The starting design is a nanobody of 125 residues, set against a bacterial Trm112 family protein.

The target reads: MSGLNPELLEILVCPDTRRSLKLADASLVERVNQFIRSGKVTNRGGQKVTEPVDGGLTPEGSGPQLFYPIREEIPVLLVEEGISLESLKD

The starting nanobody reads: EVQLQASGGGFVQPGGSLRLSCAASGYTIGDDAMGWFRQAPGKEREFVSAIGPEGNDKTYYADSVKGRFTISRDNSKNTVYLQMNSLRAEDTATYYCAPLFAYFALGRPSAKKYWGQGTQVTVSS

Every structure and binding outcome here is a computer prediction, with nothing measured at the bench.

The binder's A33, P53 and L100, with framework residues F47 and Y60, gather around the target's L8, I11 and L12, in and just after a helix. From CDR2, N56 and K58 reach target E10, while D31 and D32 in CDR1 meet target R18. CDR3 lays F104 against target L12 and P75, surrounds target L78 with F101, A105 and R108, and makes polar contacts with target E80 and E81. This design is our first reference, and each variant is built on and compared with the reference of the moment.

So, G52L/S110A: good idea or bad idea for binding? Bad idea; predicted binding drops sharply. In the reference, G52 in CDR2 just grazes target I11, and S110 in CDR3 hydrogen-bonds to target E80. The variant cannot be placed reliably, so we have no new contacts to read. Leucine may not fit where glycine sits, but the two replacements cannot be judged separately.

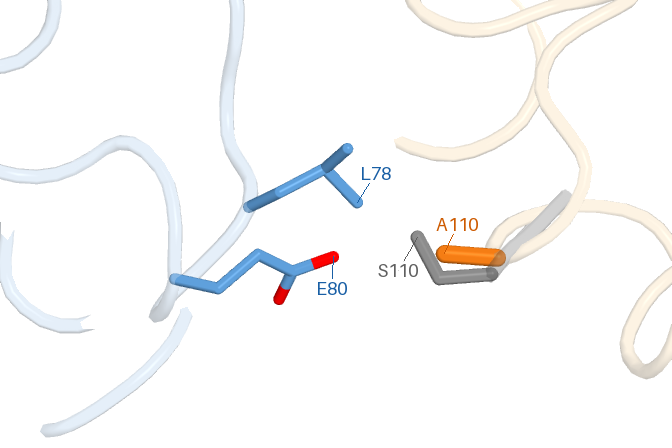
S110A, with the variant overlaid on the earlier pose, shows the old side chain in gray, the new in orange, and target L78 and E80 in blue. In every panel, a dashed line is a polar contact in that particular model; only those that persist from model to model count as bonds in the text.

Any binding penalty or bonus from D32P/I51E? A heavy predicted penalty. Beforehand, D32 in CDR1 forms a salt bridge with target R18, and I51 in CDR2 brushes target I11; afterwards, no convincing arrangement emerges. Proline restricts the backbone, and glutamate puts charge in a hydrophobic position, so either could unsettle the binder's loops.

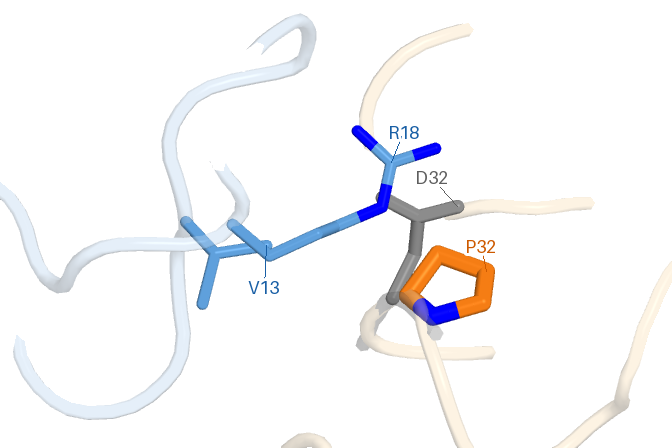
D32P is shown near target V13 and R18, with the variant laid onto the earlier pose.

Is binding diminished or enhanced in the D31E/F104L/S110N variant? It is predicted to be enhanced, and this becomes the reference. In CDR1, the longer E31 still lies against target R18, exchanging a backbone hydrogen bond for a salt bridge. In CDR3, L104 covers target L12 and P75 as phenylalanine does, while N110 rests on target E80 and moves the hydrogen bond from there to E81.

Nearby, binder A111 picks up target L78 and binder K113 pairs with target E80, although binder R108 now approaches the like charge of target R71. The added pairing and packing plausibly help, but no single replacement can claim the gain.

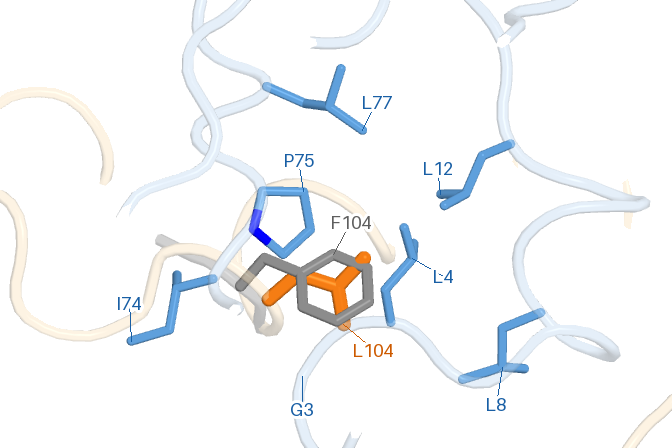
F104L appears among target L4, L8, L12, I74, P75 and L77.

What does E31F/D32H do to the binder's affinity? It lowers the modelled affinity a great deal. F31 still leans on target R18 and H32 meets target P15, but both CDR1 salt bridges to R18 are gone. New packing elsewhere, on target L4 and L8, apparently cannot make up for leaving that arginine without an acidic partner.

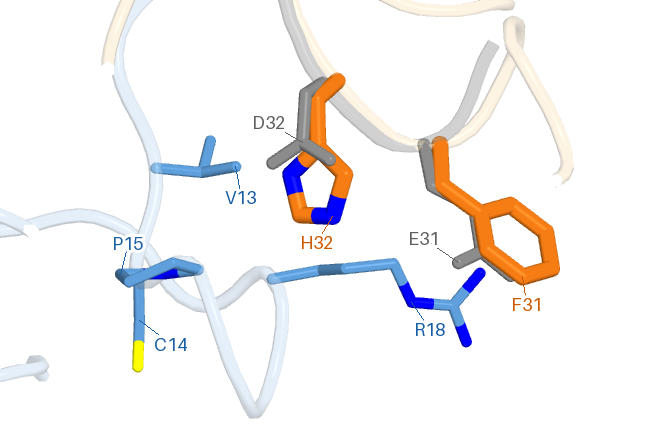
E31F/D32H is drawn with target V13, C14, P15 and R18.

How does D32S stack up against the reference? Roughly level in predicted binding, so the reference keeps D32. Serine gives up the salt bridge to target R18 and only skims target V13. That bridge seems dispensable while binder E31 is present, so its loss alone is unlikely to explain the previous variant.

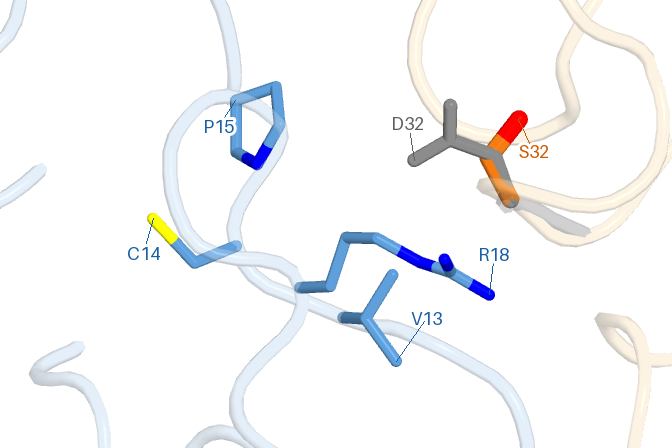
D32S is shown beside target V13, C14, P15 and R18.

Now L100M: a good move or a bad one? A bad one; computed binding drops. L100 in CDR3 nestles against target L8, I11 and L12, whereas methionine makes only glancing contact with target M1, L8 and L12. Binder Y60 also loses its packing on L8. Branched leucine probably fills this hydrophobic patch better than a slender, flexible chain.

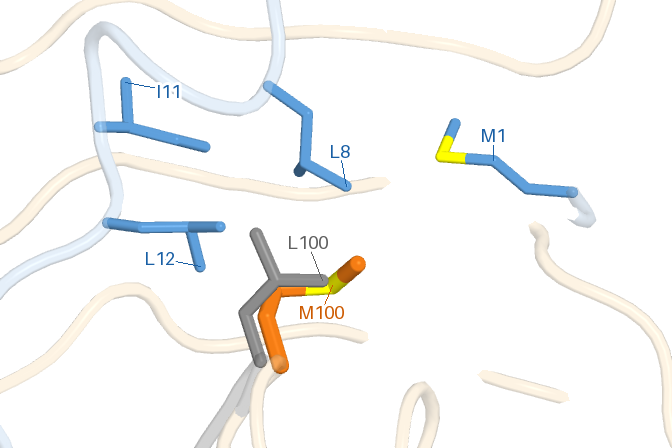
L100M is drawn with target M1, L8, I11 and L12.

Does R108T bring a bonus or a penalty? A large penalty in predicted binding. This CDR3 arginine stretches across target V76, L78 and E81 and forms a salt bridge with E81; threonine meets only target I74. Binder A105 and A111 also let go of target L78, and binder K113 parts from target E80. A short side chain here seems to leave this stretch of the loop unsupported.

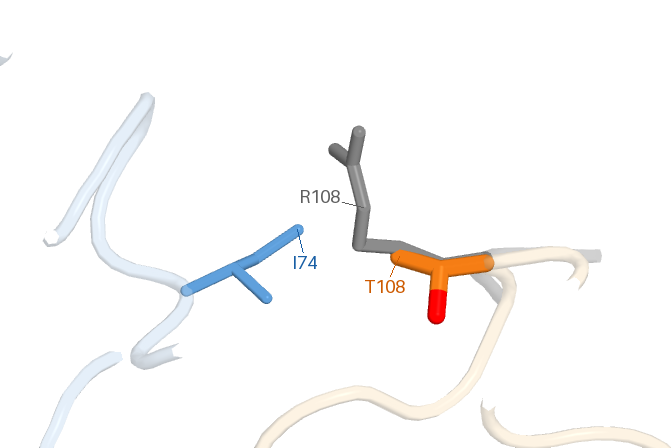
R108T appears beside target I74, with the old binder laid onto the new pose.

Is binding enhanced or diminished with F101L/L104G/A111D? Greatly diminished, the prediction says. In the reference, these CDR3 residues all cover nonpolar parts of the target: F101 on its P15, L77 and L78, L104 on its L12 and P75, and A111 on its L78. The variant has no dependable placement. Shrinking two side chains and putting a charge beside a leucine could each do harm.

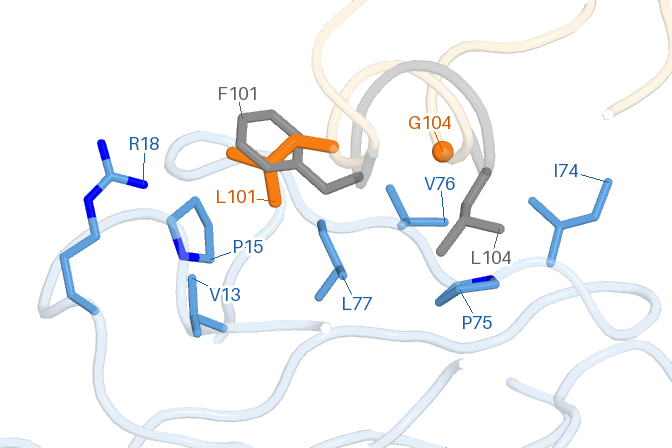
F101L and L104G are shown with target V13, P15, R18 and I74 through L77.

What does G107R/R108Y do to affinity? It raises the predicted affinity, and both CDR3 replacements enter the reference. Where glycine has no lasting contact, R107 forms a salt bridge with target E72 and lies against target I74. Y108 keeps the packing on target V76 and L78, shedding both the bridge to target E81 and the like-charge approach to target R71. The positive charge looks better placed one position earlier, though the pair shares the credit.

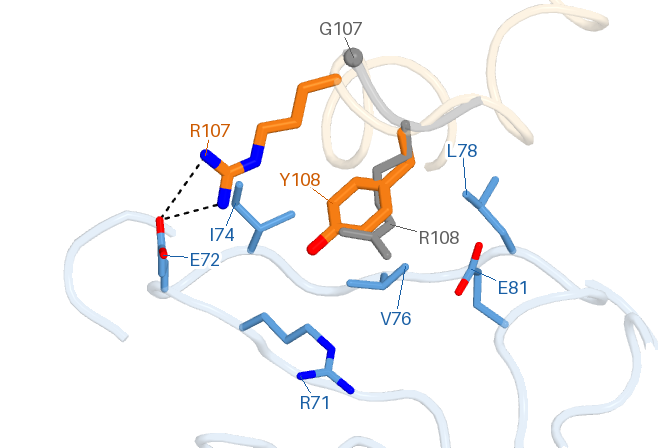
G107R/R108Y is drawn with target R71, E72, I74, V76, L78 and E81.

Where does N56D/F101W stand against the reference? Far behind in computed binding. N56 in CDR2 ordinarily hydrogen-bonds to the backbone of target E10, and F101 in CDR3 fits against target P15, L77 and L78. With no trustworthy structure for the variant, we can only suppose that aspartate is repelled by E10, that tryptophan is too bulky, or both.

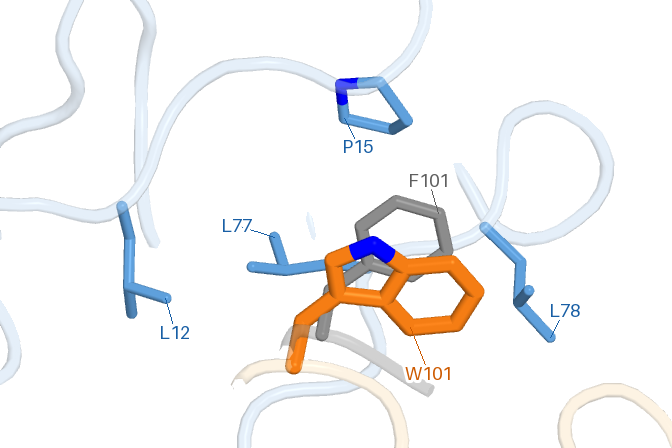
F101W appears with target L12, P15, L77 and L78.

And L100M on this newer reference: good idea or bad? Bad; predicted binding drops here too. Leucine's packing on target L8, I11 and L12 dwindles to light touches on L8 and L12, and binder Y60 loses both its packing on L8 and its hydrogen bond to target E10. The same result in two backgrounds suggests that shape matters here as well as hydrophobicity.

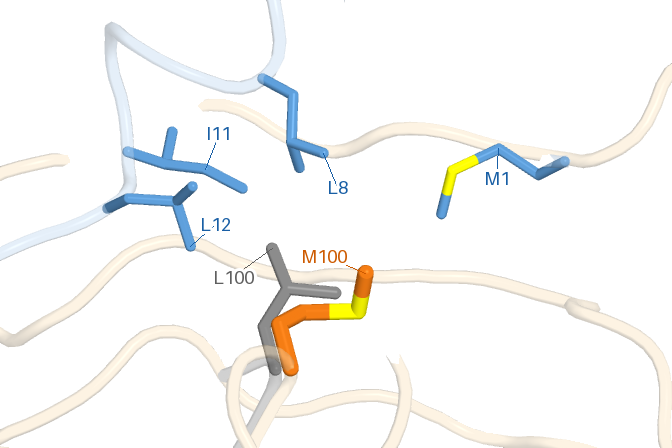
L100M is shown beside target M1, L8, I11 and L12.

Any penalty or bonus from L104T? A steep penalty is predicted. In place of leucine's packing on target L12 and P75, this CDR3 threonine touches target L4 and hydrogen-bonds to the backbone of P75. Binder Y60 also loses its hydrogen bond to target E10. The new polar contact appears to be poor compensation for the hydrophobic cover that leucine or phenylalanine provides.

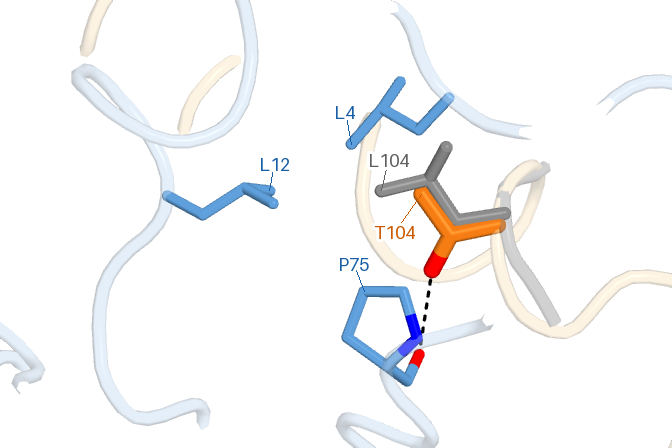
L104T is drawn with target L4, L12 and P75.

Is binding weakened or strengthened in the E31D/Y108H/N110S variant? It is predicted to be weakened. In CDR1, D31 stays against target R18 but loses the salt bridge. In CDR3, H108 keeps target L78 and trades target V76 for packing and a hydrogen bond on E81, while S110 bonds to target E80 instead of E81. Binder F101 comes off target P15, and binder A105 and A111 off L78. Thinner packing and the missing bridge may both contribute.

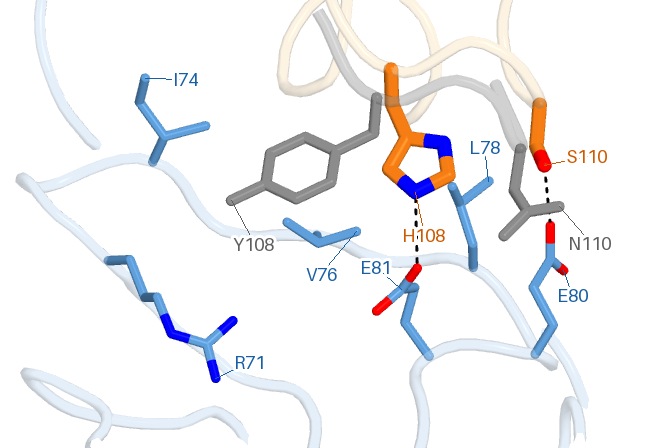
Y108H and N110S appear with target R71, I74, V76, L78, E80 and E81.

What happens to affinity with N56W/Y108F? The expected affinity falls a long way. In CDR2, W56 lies on target I11 in place of asparagine's bond to the backbone of target E10. Binder P53, K58 and Y60 lose, respectively, packing on I11, the bridge to E10 and a bond to target E7's backbone. In CDR3, F108 keeps target V76 but shifts from L78 to I74. Tryptophan may be displacing its neighbours from the helix, though we cannot clear the phenylalanine.

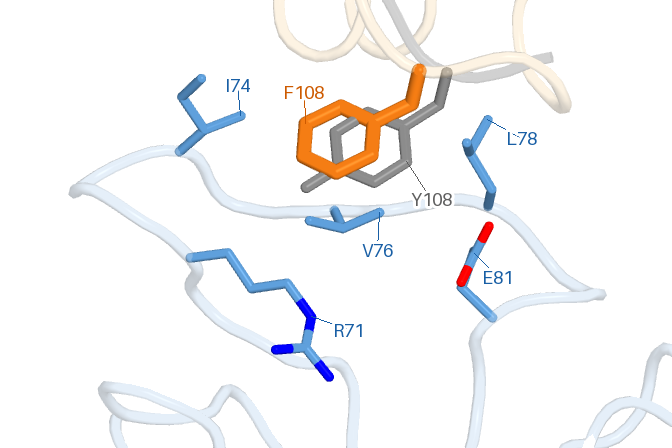
Y108F is shown with target R71, I74, V76, L78 and E81.

How does L100N/Y108L compare with the reference? It trails badly in predicted binding. Within CDR3, N100 retains target L12 and bonds to the backbone of target V13, but abandons L8 and I11. L108 keeps target V76 and meets E81 instead of L78. Binder E31, P53 and A111 lose packing too. A polar residue probably suits the helix patch poorly, although the missing ring at 108 may also matter.

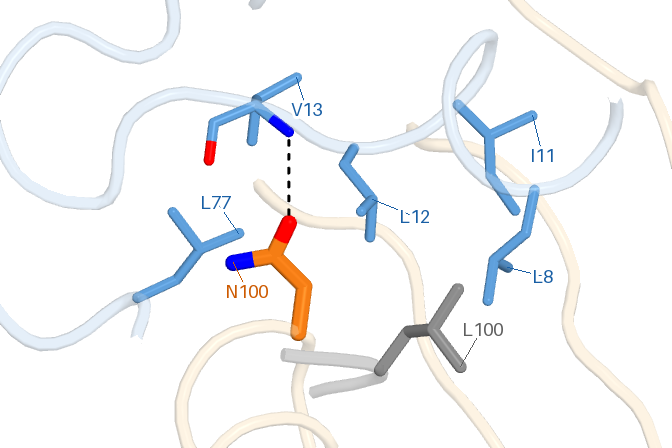
L100N is drawn among target L8, I11, L12, V13 and L77.

Take R107G/Y108R/N110S: good idea or bad? Bad; modelled binding drops steeply as these CDR3 positions return to their starting residues. G107 gives up target E72 and I74. R108 keeps target V76 and bridges to E81, but loses L78 and sits near the positive R71 of the target. S110 bonds to E81 without resting on target E80, and binder F101 leaves target P15. This supports the R107 and Y108 pairing without isolating either.

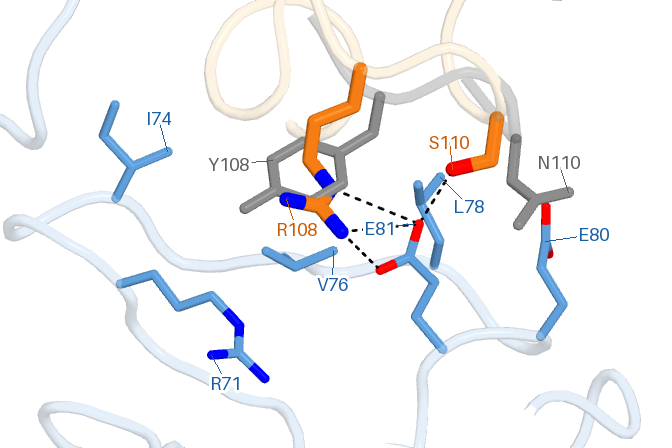
Y108R and N110S are shown with target R71, I74, V76, L78, E80 and E81.

Is there a bonus or a penalty for G52D/Y114F? A large computed penalty. Position 114 in CDR3 only brushes target L78 with either ring. In CDR2, D52 presses on target I11, which glycine merely grazes, while binder P53 loses I11 and binder N56 and K58 lose their links to target E10. Contacts gained elsewhere do not rescue it. Both variants with a side chain at 52 fare poorly, which suggests crowding, though each carries a second replacement.

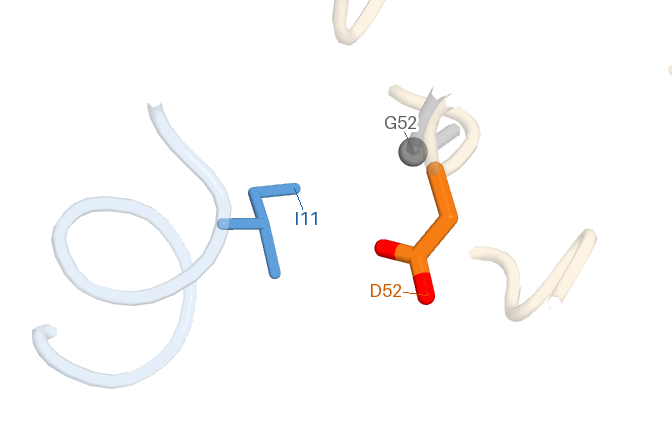
G52D appears beside target I11.

Is binding diminished or enhanced in the F101R variant? The prediction has it enhanced, and it becomes the reference. This CDR3 arginine keeps phenylalanine's packing on target P15 and L77, gives up L78, and adds a hydrogen bond to the backbone of L77. Its long stem seems to stand in for the ring, and the new bond may outweigh the nearby like charge of target R18.

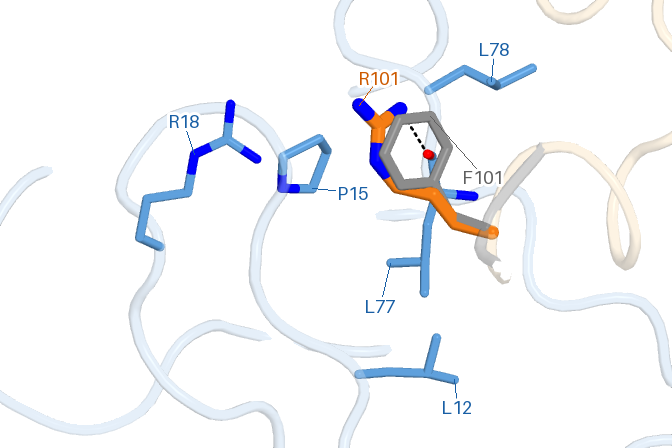
F101R is drawn with target L12, P15, R18, L77 and L78.

That variant is the best design overall. It carries D31E/F101R/F104L/G107R/R108Y/S110N, has a confidently modelled interface, and is predicted to bind far better than the start.

Its sequence reads: EVQLQASGGGFVQPGGSLRLSCAASGYTIGEDAMGWFRQAPGKEREFVSAIGPEGNDKTYYADSVKGRFTISRDNSKNTVYLQMNSLRAEDTATYYCAPLRAYLALRYPNAKKYWGQGTQVTVSS

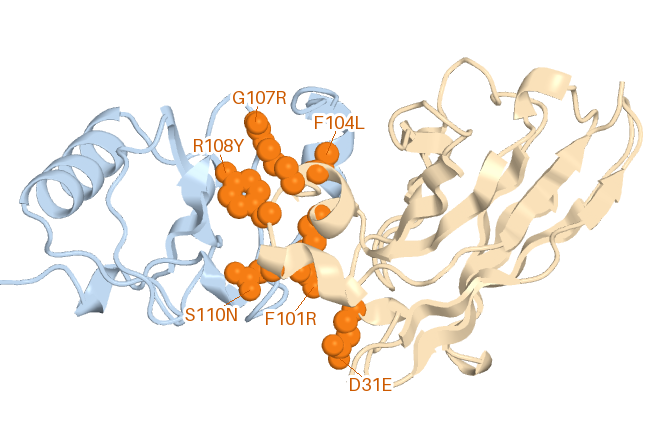
The whole final complex shows the target in pale blue and the binder in pale orange, with side chains that differ from the start as orange spheres.

What, then, does this target want from a binder? The predictions favor well-fitted hydrophobic side chains at the centre: leucine at binder position 100 for target L8, I11 and L12, leucine at 104 for target L12 and P75, and a large residue at 108 to span target V76 and L78. Tyrosine does best there, in company with an arginine at 107 that reaches target E72. At 101 they favor arginine, which both packs and bonds to the target's backbone.

Around that centre, the favored design offers target R18 a glutamate at 31 and meets target E80 and E81 with asparagine at 110, though neither is tested alone; position 32 tolerates serine. The predictions argue against methionine at 100, small polar residues at 100, 104 or 108, and removing the acids at 31 and 32 together. More tentatively, they favor leaving binder G52 and N56 alone, so that P53, K58 and Y60 stay seated on the target's helix.